Scientist: The target is a HEPN domain-containing protein from Ignatzschineria, possibly just one domain of it: MSVSSADFLDLARRNLISSPREIECRNTISLAYYASYHAIKPHLSKNAPNTHSALIDYLCDENIHQDEKMKSSDLRALGLLLETMKKNRVYADYFLKKNIKERDARKSIISAEAFKAVLDELVEGRDDRSVDDQ

The starting binder is a nanobody, numbered sequentially along its chain: QVQLVESGGGLVQPGGSLRLSCAASGFTSSIPLSYWVRQAPGKGPEWLSHMFSGGSSIKYTDSVKGRFTISRDNAKNTLYLQMNSLKPDDTAVYYCVALARRGFANDYWGQGTQVTVSS

Folding the sequences together gives this model.
């Protein structure tokens, strides 16, 4: 594997370190989306769609997750986050006349961090071993 | 019109407690995912905690585990963050975020509430 989903998020974070220009803010929004998209895909069943919009619709429809290991309501929450980031990515990538601000890029980073935190808990388990000691 | 309004911030001494509220209005159904974020001066924003509506898990970032508690009153459409054992490092603007599938955007952000922890 040449790159991972984490590499997309790492680059998104680096874009914002020092006085980002609008183009870097737009790129950050796009990278945050792709980081999240690529993070969830390997954890879904073979029945999950391969295209962006179809995947989001799949995640958001609680009635069609019969083959999934993750709970349908959790998949729907992840789908809503992913849809939000995808909509913002469309503005960032295609709407050159939109005014995209640093705050918009930082919100996309937060959404991707929340997505990662939620997904990691759902696929890896949860408890800090030192905290479990009564 | 969908809106989130944070409240409950203020000035508090180290070791003190605050309860932040996030009142949601204009939502027509339950909110599937809600979370708290903070932004301290000179730092990037930090995700703190989330809650799924469907009986799902509650998670906290390591820096607030054991001190902060997220909760919700569904009858009031209000999300809470109880903050205990506050430290100067907790000084930040705190934002709530709620997801709902609508029109152009699914995430809704409040305007933030300032928390200052200082002796």

How does it sit?

Colleague: It lies across the target's helices. Its CDR1 and CDR3 cover target A77, L80 and L81, with CDR3 reaching polar D57, E83 and K87. CDR2 meets target D74, V118 and E121, while the framework rests on I110, A114 and A117. All structures and binding outcomes here are computed predictions, not measurements.

Scientist: The first mutation is Y35->K in CDR1, where tyrosine sits against target L81 and A114. Should I expect it to boost binding?

Colleague: No, expect a steep decline. No reliable pose emerges, probably because lysine would bury a charge against a nonpolar patch.

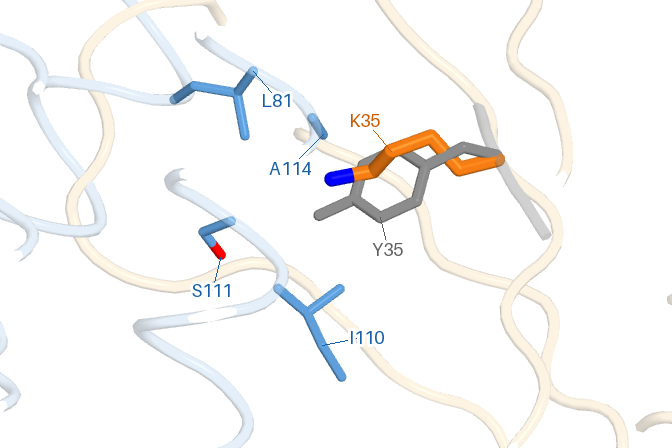
Y35->K overlaid on the earlier pose near target L81 and A114, with the old side chain gray, the new one orange and target residues blue. Only one of the repeated predictions is pictured each time, with dashes for its possible hydrogen bonds; the text counts only contacts that most of the models share.

Scientist: Nearby, binder L33 touches target A77. If we make L33->K, do we lose affinity?

Colleague: Yes, predicted affinity falls sharply, with no trustworthy pose. This hydrophobic surface likely offers little to offset stripping water from lysine.

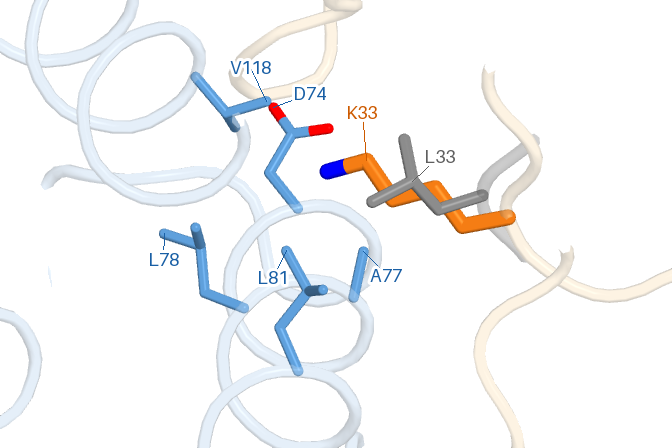
L33->K overlaid on the earlier pose near target A77, L81 and V118.

Scientist: In CDR3, R102 has no lasting contact, while N106 hydrogen-bonds to target E83 and the L80 backbone. With R102->Y and N106->Q, how would the binder fare?

Colleague: Likely on par with the starting design, which we keep. Y102 finds no stable partner, and Q106 only grazes target T84. Binder A105 now meets target E83, perhaps offsetting the lost bonds.

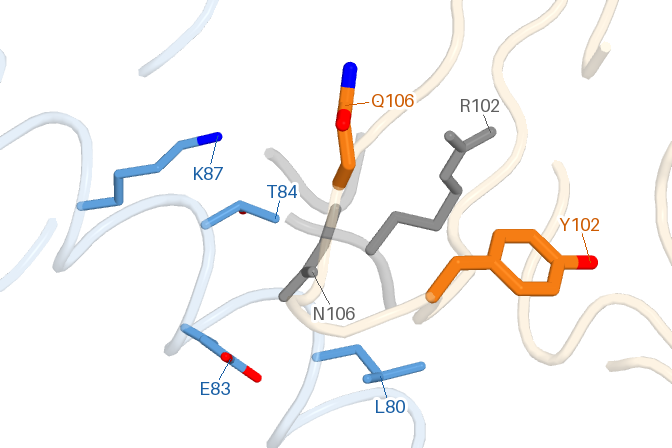
R102->Y and N106->Q beside target L80, E83, T84 and K87.

Scientist: Binder Y35 lies against target L81 and A114, and A105 brushes target K87. After Y35->P and A105->Y, does it bind more or less avidly?

Colleague: Far less avidly, the prediction suggests, and the pose is uncertain. Proline removes the ring and may distort the backbone, but either mutation could be responsible.

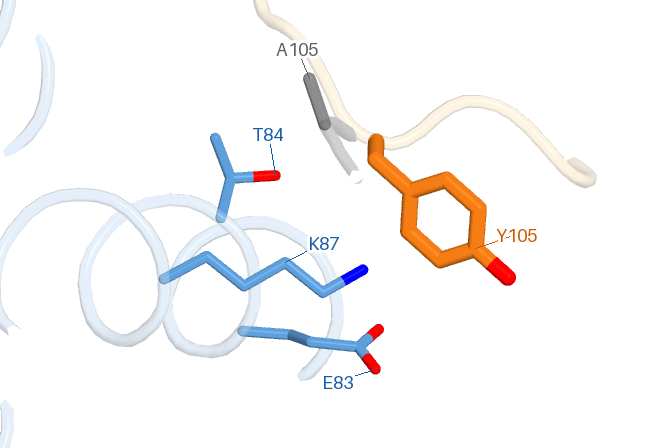
A105->Y beside target E83, T84 and K87.

Scientist: S56 in CDR2 has no steady partner. Should I expect S56->H to strengthen binding?

Colleague: Yes, a boost is likely, and this becomes the working design. H56 hydrogen-bonds to target D74, plausibly because histidine reaches farther than serine. Binder H50 and K59 also settle against target A117.

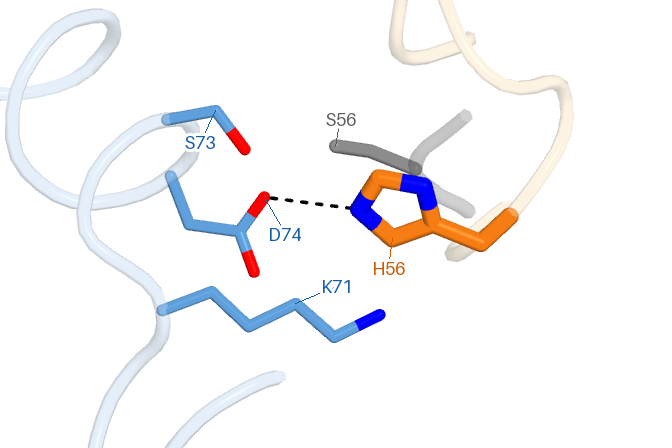
S56->H near target K71, S73 and D74.

Scientist: L99 in CDR3 nestles against target A77, L80 and L81. Does L99->T cost us affinity?

Colleague: No, predicted affinity holds, though we retain leucine. Threonine only skims target A77 and L80. Binder P32 regains contact with target L80 and binder D107 bonds to target T84, which may compensate.

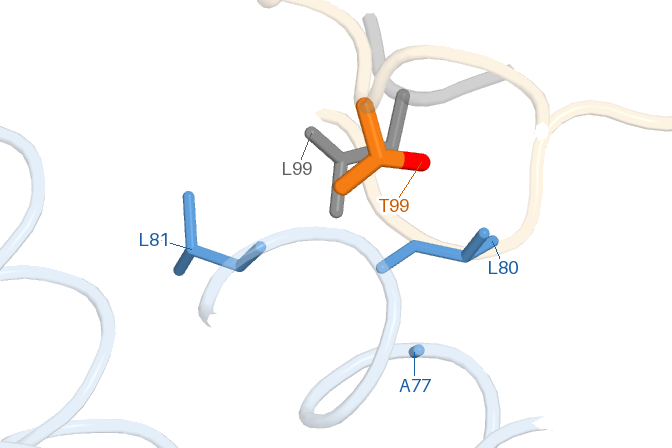
L99->T beside target A77, L80 and L81.

Scientist: D107 in CDR3 lightly touches target T84 and S111. Were the binder to carry D107->E, how would it compare?

Colleague: Likely worse than the working design. E107 hydrogen-bonds to target S111, but binder G103 loses its bond to target K87, and binder F52 leaves target A77. The longer acid may shift the fit.

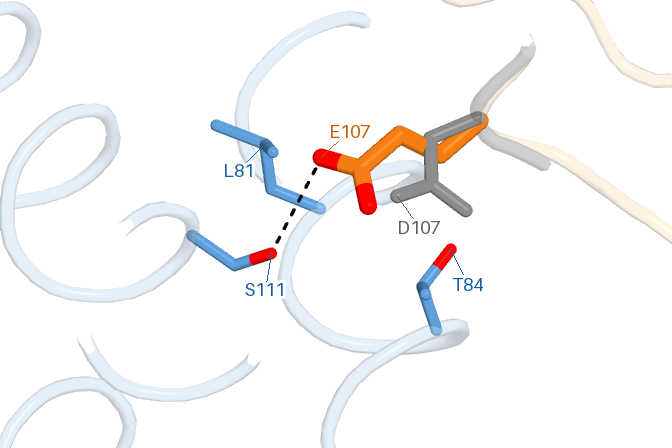
D107->E beside target L81, T84 and S111.

Scientist: Back to binder L99, against target A77, L80 and L81. After L99->M, is binding tighter or looser?

Colleague: Looser, according to the prediction. Methionine keeps target L80 and L81 but misses A77, and binder F104 loses a backbone bond to target K87. A longer, flexible chain may fit this space poorly.

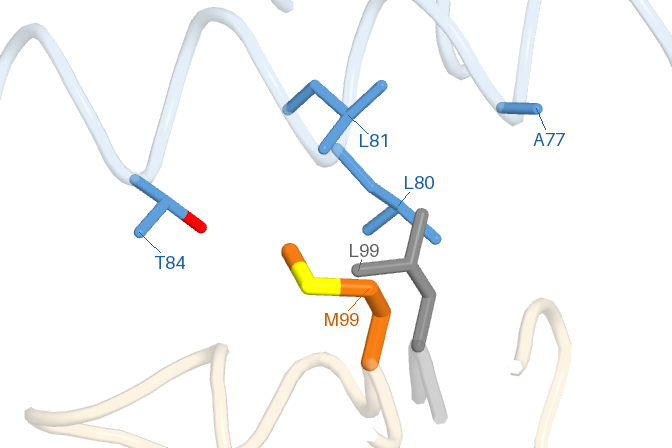
L99->M beside target A77, L80, L81 and T84.

Scientist: Binder H56 hydrogen-bonds to target D74. Should I expect a boost from H56->N?

Colleague: No, expect a decline. Asparagine makes no persistent contact. Like the original serine, it may be too short for this spot.

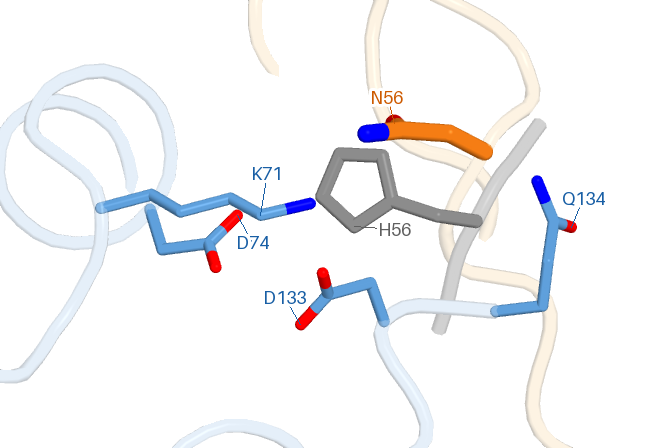
H56->N near target K71 and D74.

Scientist: If we make L99->Y, replacing the leucine on target A77, L80 and L81, do we lose affinity?

Colleague: Yes, predicted affinity drops steeply. Tyrosine lies against target L80 and T84, while binder L33 loses target V118 and binder N106 loses its bond to the target L80 backbone. With threonine tolerated and methionine unfavorable, I infer that room is limited.

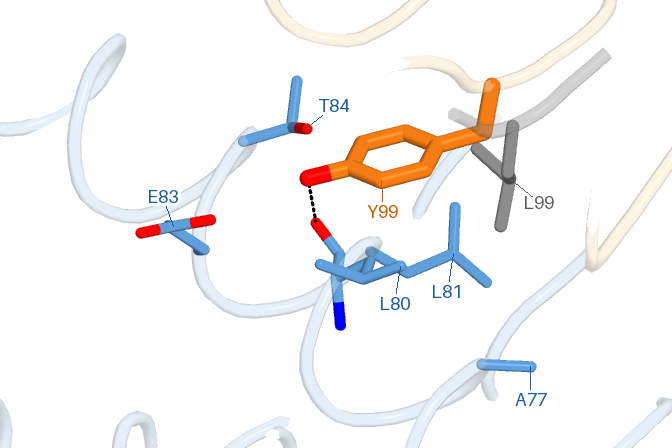
L99->Y among target A77, L80, L81 and T84.

Scientist: F52 in CDR2 covers target D74, A77 and V118, and the F104 backbone in CDR3 bonds to target K87. How would F52->G with F104->M fare?

Colleague: Likely worse than the working design. G52 has no steady contact, M104 just brushes target T84 and K87, and binder H56 releases target D74. Glycine may leave a gap, though we cannot separate the two effects.

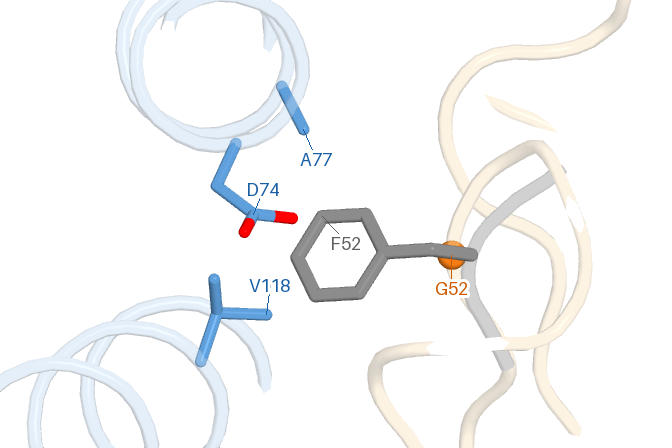
F52->G beside target D74, A77 and V118.

Scientist: Neither G54 nor I58 in CDR2 holds the target steadily. After G54->S and I58->S, does it bind more or less avidly?

Colleague: More avidly in the model, so both join the working design. The S58 backbone bonds to target E121, S54 has no stable partner, and H56 loses its bond to target D74. The loop may settle differently, but neither serine can take the credit alone.

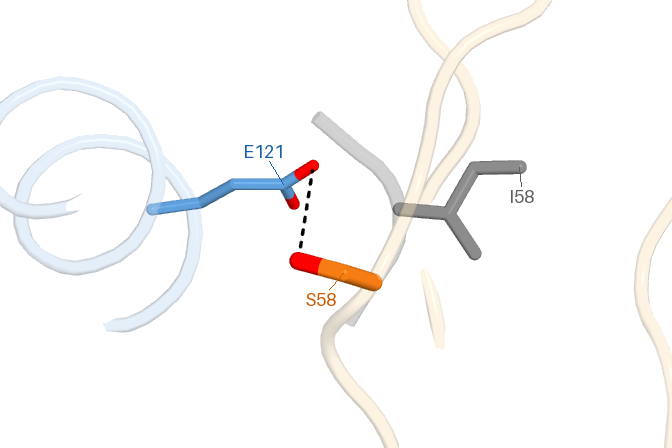
I58->S beside target E121, with the previous binder overlaid on the new pose.

Scientist: Binder N106 hydrogen-bonds to target E83, T84 and the L80 backbone. Should N106->D improve binding?

Colleague: No, expect it to weaken. Aspartate merely grazes target T84 and N88. It lacks asparagine's side-chain donor and brings negative charge toward target E83, which may repel it.

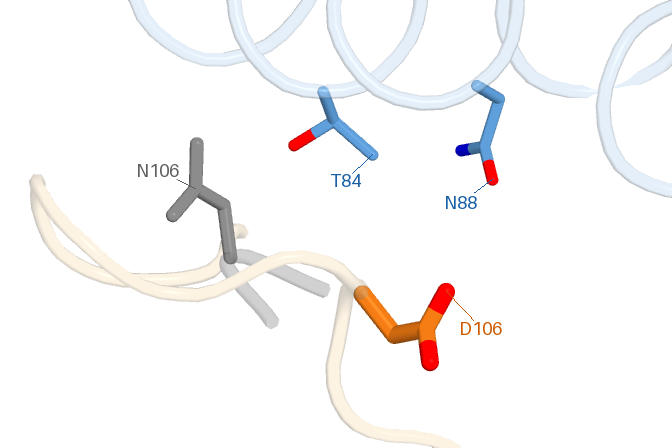
N106->D near target T84 and N88, with the previous binder overlaid on the new pose.

Scientist: Binder F52 now contacts target D74, V118, E121 and L122. Do we lose affinity with F52->L?

Colleague: No, we are predicted to gain it, and leucine enters the working design. It rests on target V118 and L122, while binder S54 bonds to target D74. Leucine plausibly preserves the hydrophobic contact glycine lacked while crowding the acids less than phenylalanine.

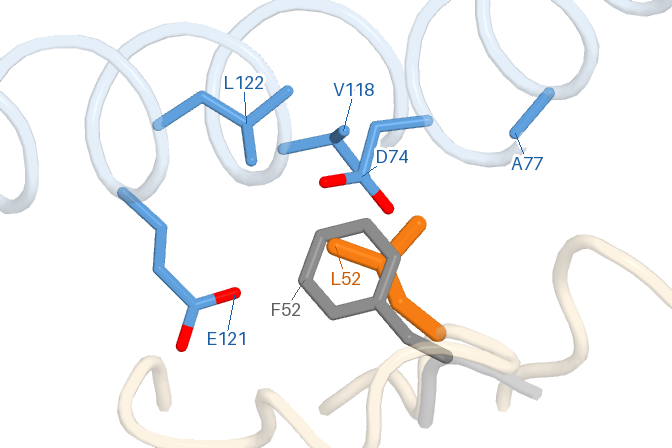
F52->L among target D74, V118, E121 and L122.

Scientist: Binder F104 brushes target K87, and N106 bonds to target L80, E83 and T84. How would F104->R with N106->L compare?

Colleague: Likely level with the working design, which stands. R104 puts positive charge near target K87, and L106 only skims target T84. New contacts, including binder W47 with target I110 and binder H56 with target L122, may balance that.

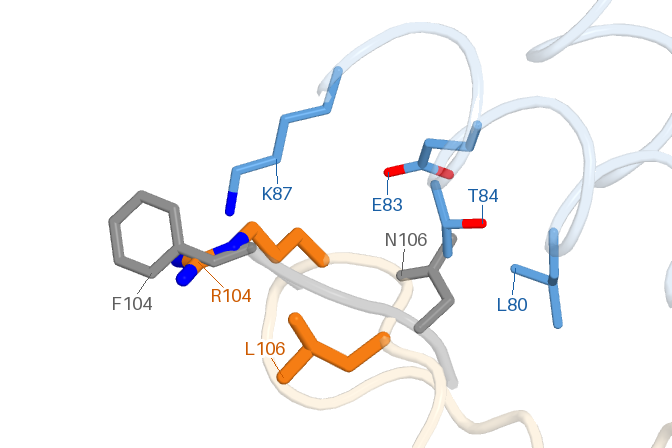
F104->R and N106->L beside target L80, E83, T84 and K87.

Scientist: After N106->L alone, replacing that same hydrogen-bonding asparagine, does it bind more or less avidly?

Colleague: Apparently neither; modelled binding is unchanged, so asparagine stays. Leucine again just grazes target T84. Those bonds seem dispensable, which suggests charge was aspartate's problem. It also implies F104->R made little difference.

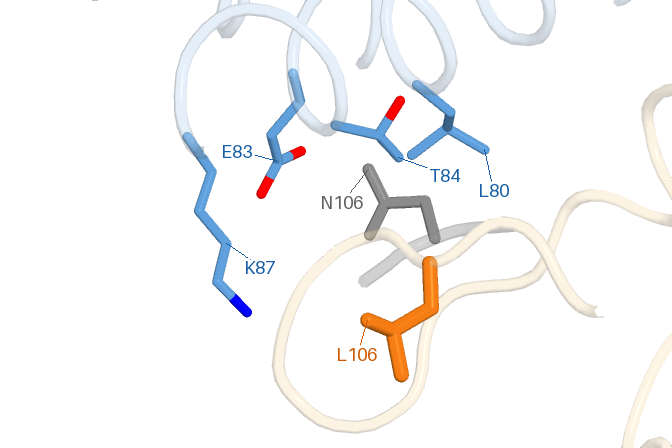
N106->L beside target L80, E83, T84 and K87.

Scientist: A105 in CDR3 now lightly touches target T84. Should I expect A105->M to boost binding?

Colleague: No, expect no real change, and we keep alanine. Methionine lies along target T84, K87 and Y91, and binder F104 also engages the latter two. The contacts do not explain why this brings no gain.

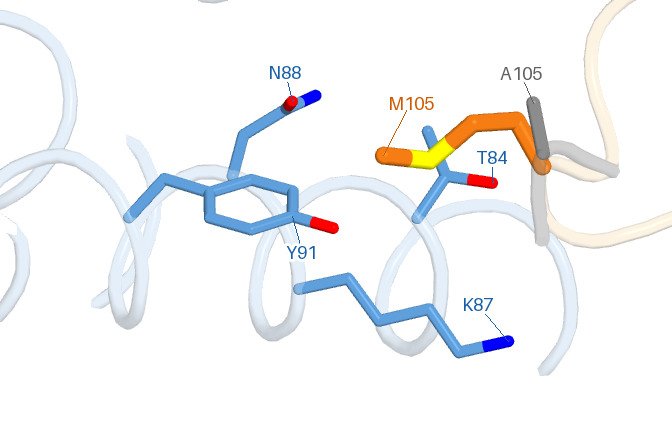
A105->M beside target T84, K87 and Y91.

Scientist: Binder Y35 rests on target A114. If we make Y35->S, does affinity fall?

Colleague: Yes, a large fall is predicted. Serine holds no steady contact, binder L33 slips off target V118, and binder N106 no longer rests against target L80. Every variant replacing this tyrosine fares badly, so its ring probably supports the surrounding interface.

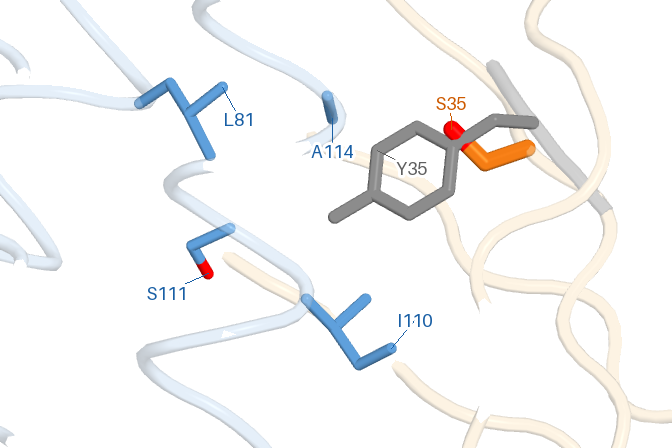
Y35->S near target L81, I110 and A114.

Scientist: Which design comes out best overall?

Colleague: The one carrying F52->L, G54->S, S56->H and I58->S, all in CDR2. It has a confidently modelled interface and is predicted to bind far better than the start: QVQLVESGGGLVQPGGSLRLSCAASGFTSSIPLSYWVRQAPGKGPEWLSHMLSSGHSSKYTDSVKGRFTISRDNAKNTLYLQMNSLKPDDTAVYYCVALARRGFANDYWGQGTQVTVSS

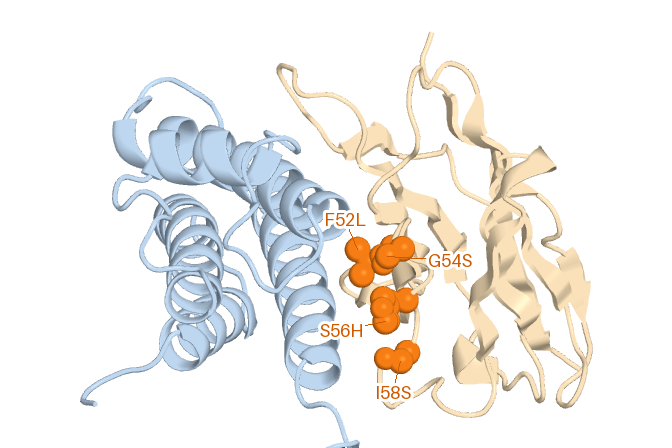
The whole final complex, with the target pale blue, the binder pale orange and side chains that differ from the start as orange spheres.

Scientist: So what does this target want from a binder?

Colleague: The predictions favor hydrophobic cover over target L80, L81, A114 and V118. That means tyrosine at binder 35, leucine at 33, and a compact leucine or threonine at 99. Framework V37, P45, W47 and W109 extend that cover around target I110 and A117, though no round tests them.

In CDR2, they favor leucine at 52 against target V118 and L122, histidine at 56, and the serine pair at 54 and 58, which finally bond to target D74 and E121. Binder K59 also pairs with target E124. In CDR3, an arginine meets target D57 and E83, R101 initially and R102 at the end, while 106 tolerates neutral replacements.

They disfavor lysine at binder 33 or 35, losing the ring at 35, methionine or tyrosine at 99, asparagine at 56, aspartate at 106 and glutamate at 107. Extra contacts alone do not guarantee better predicted binding.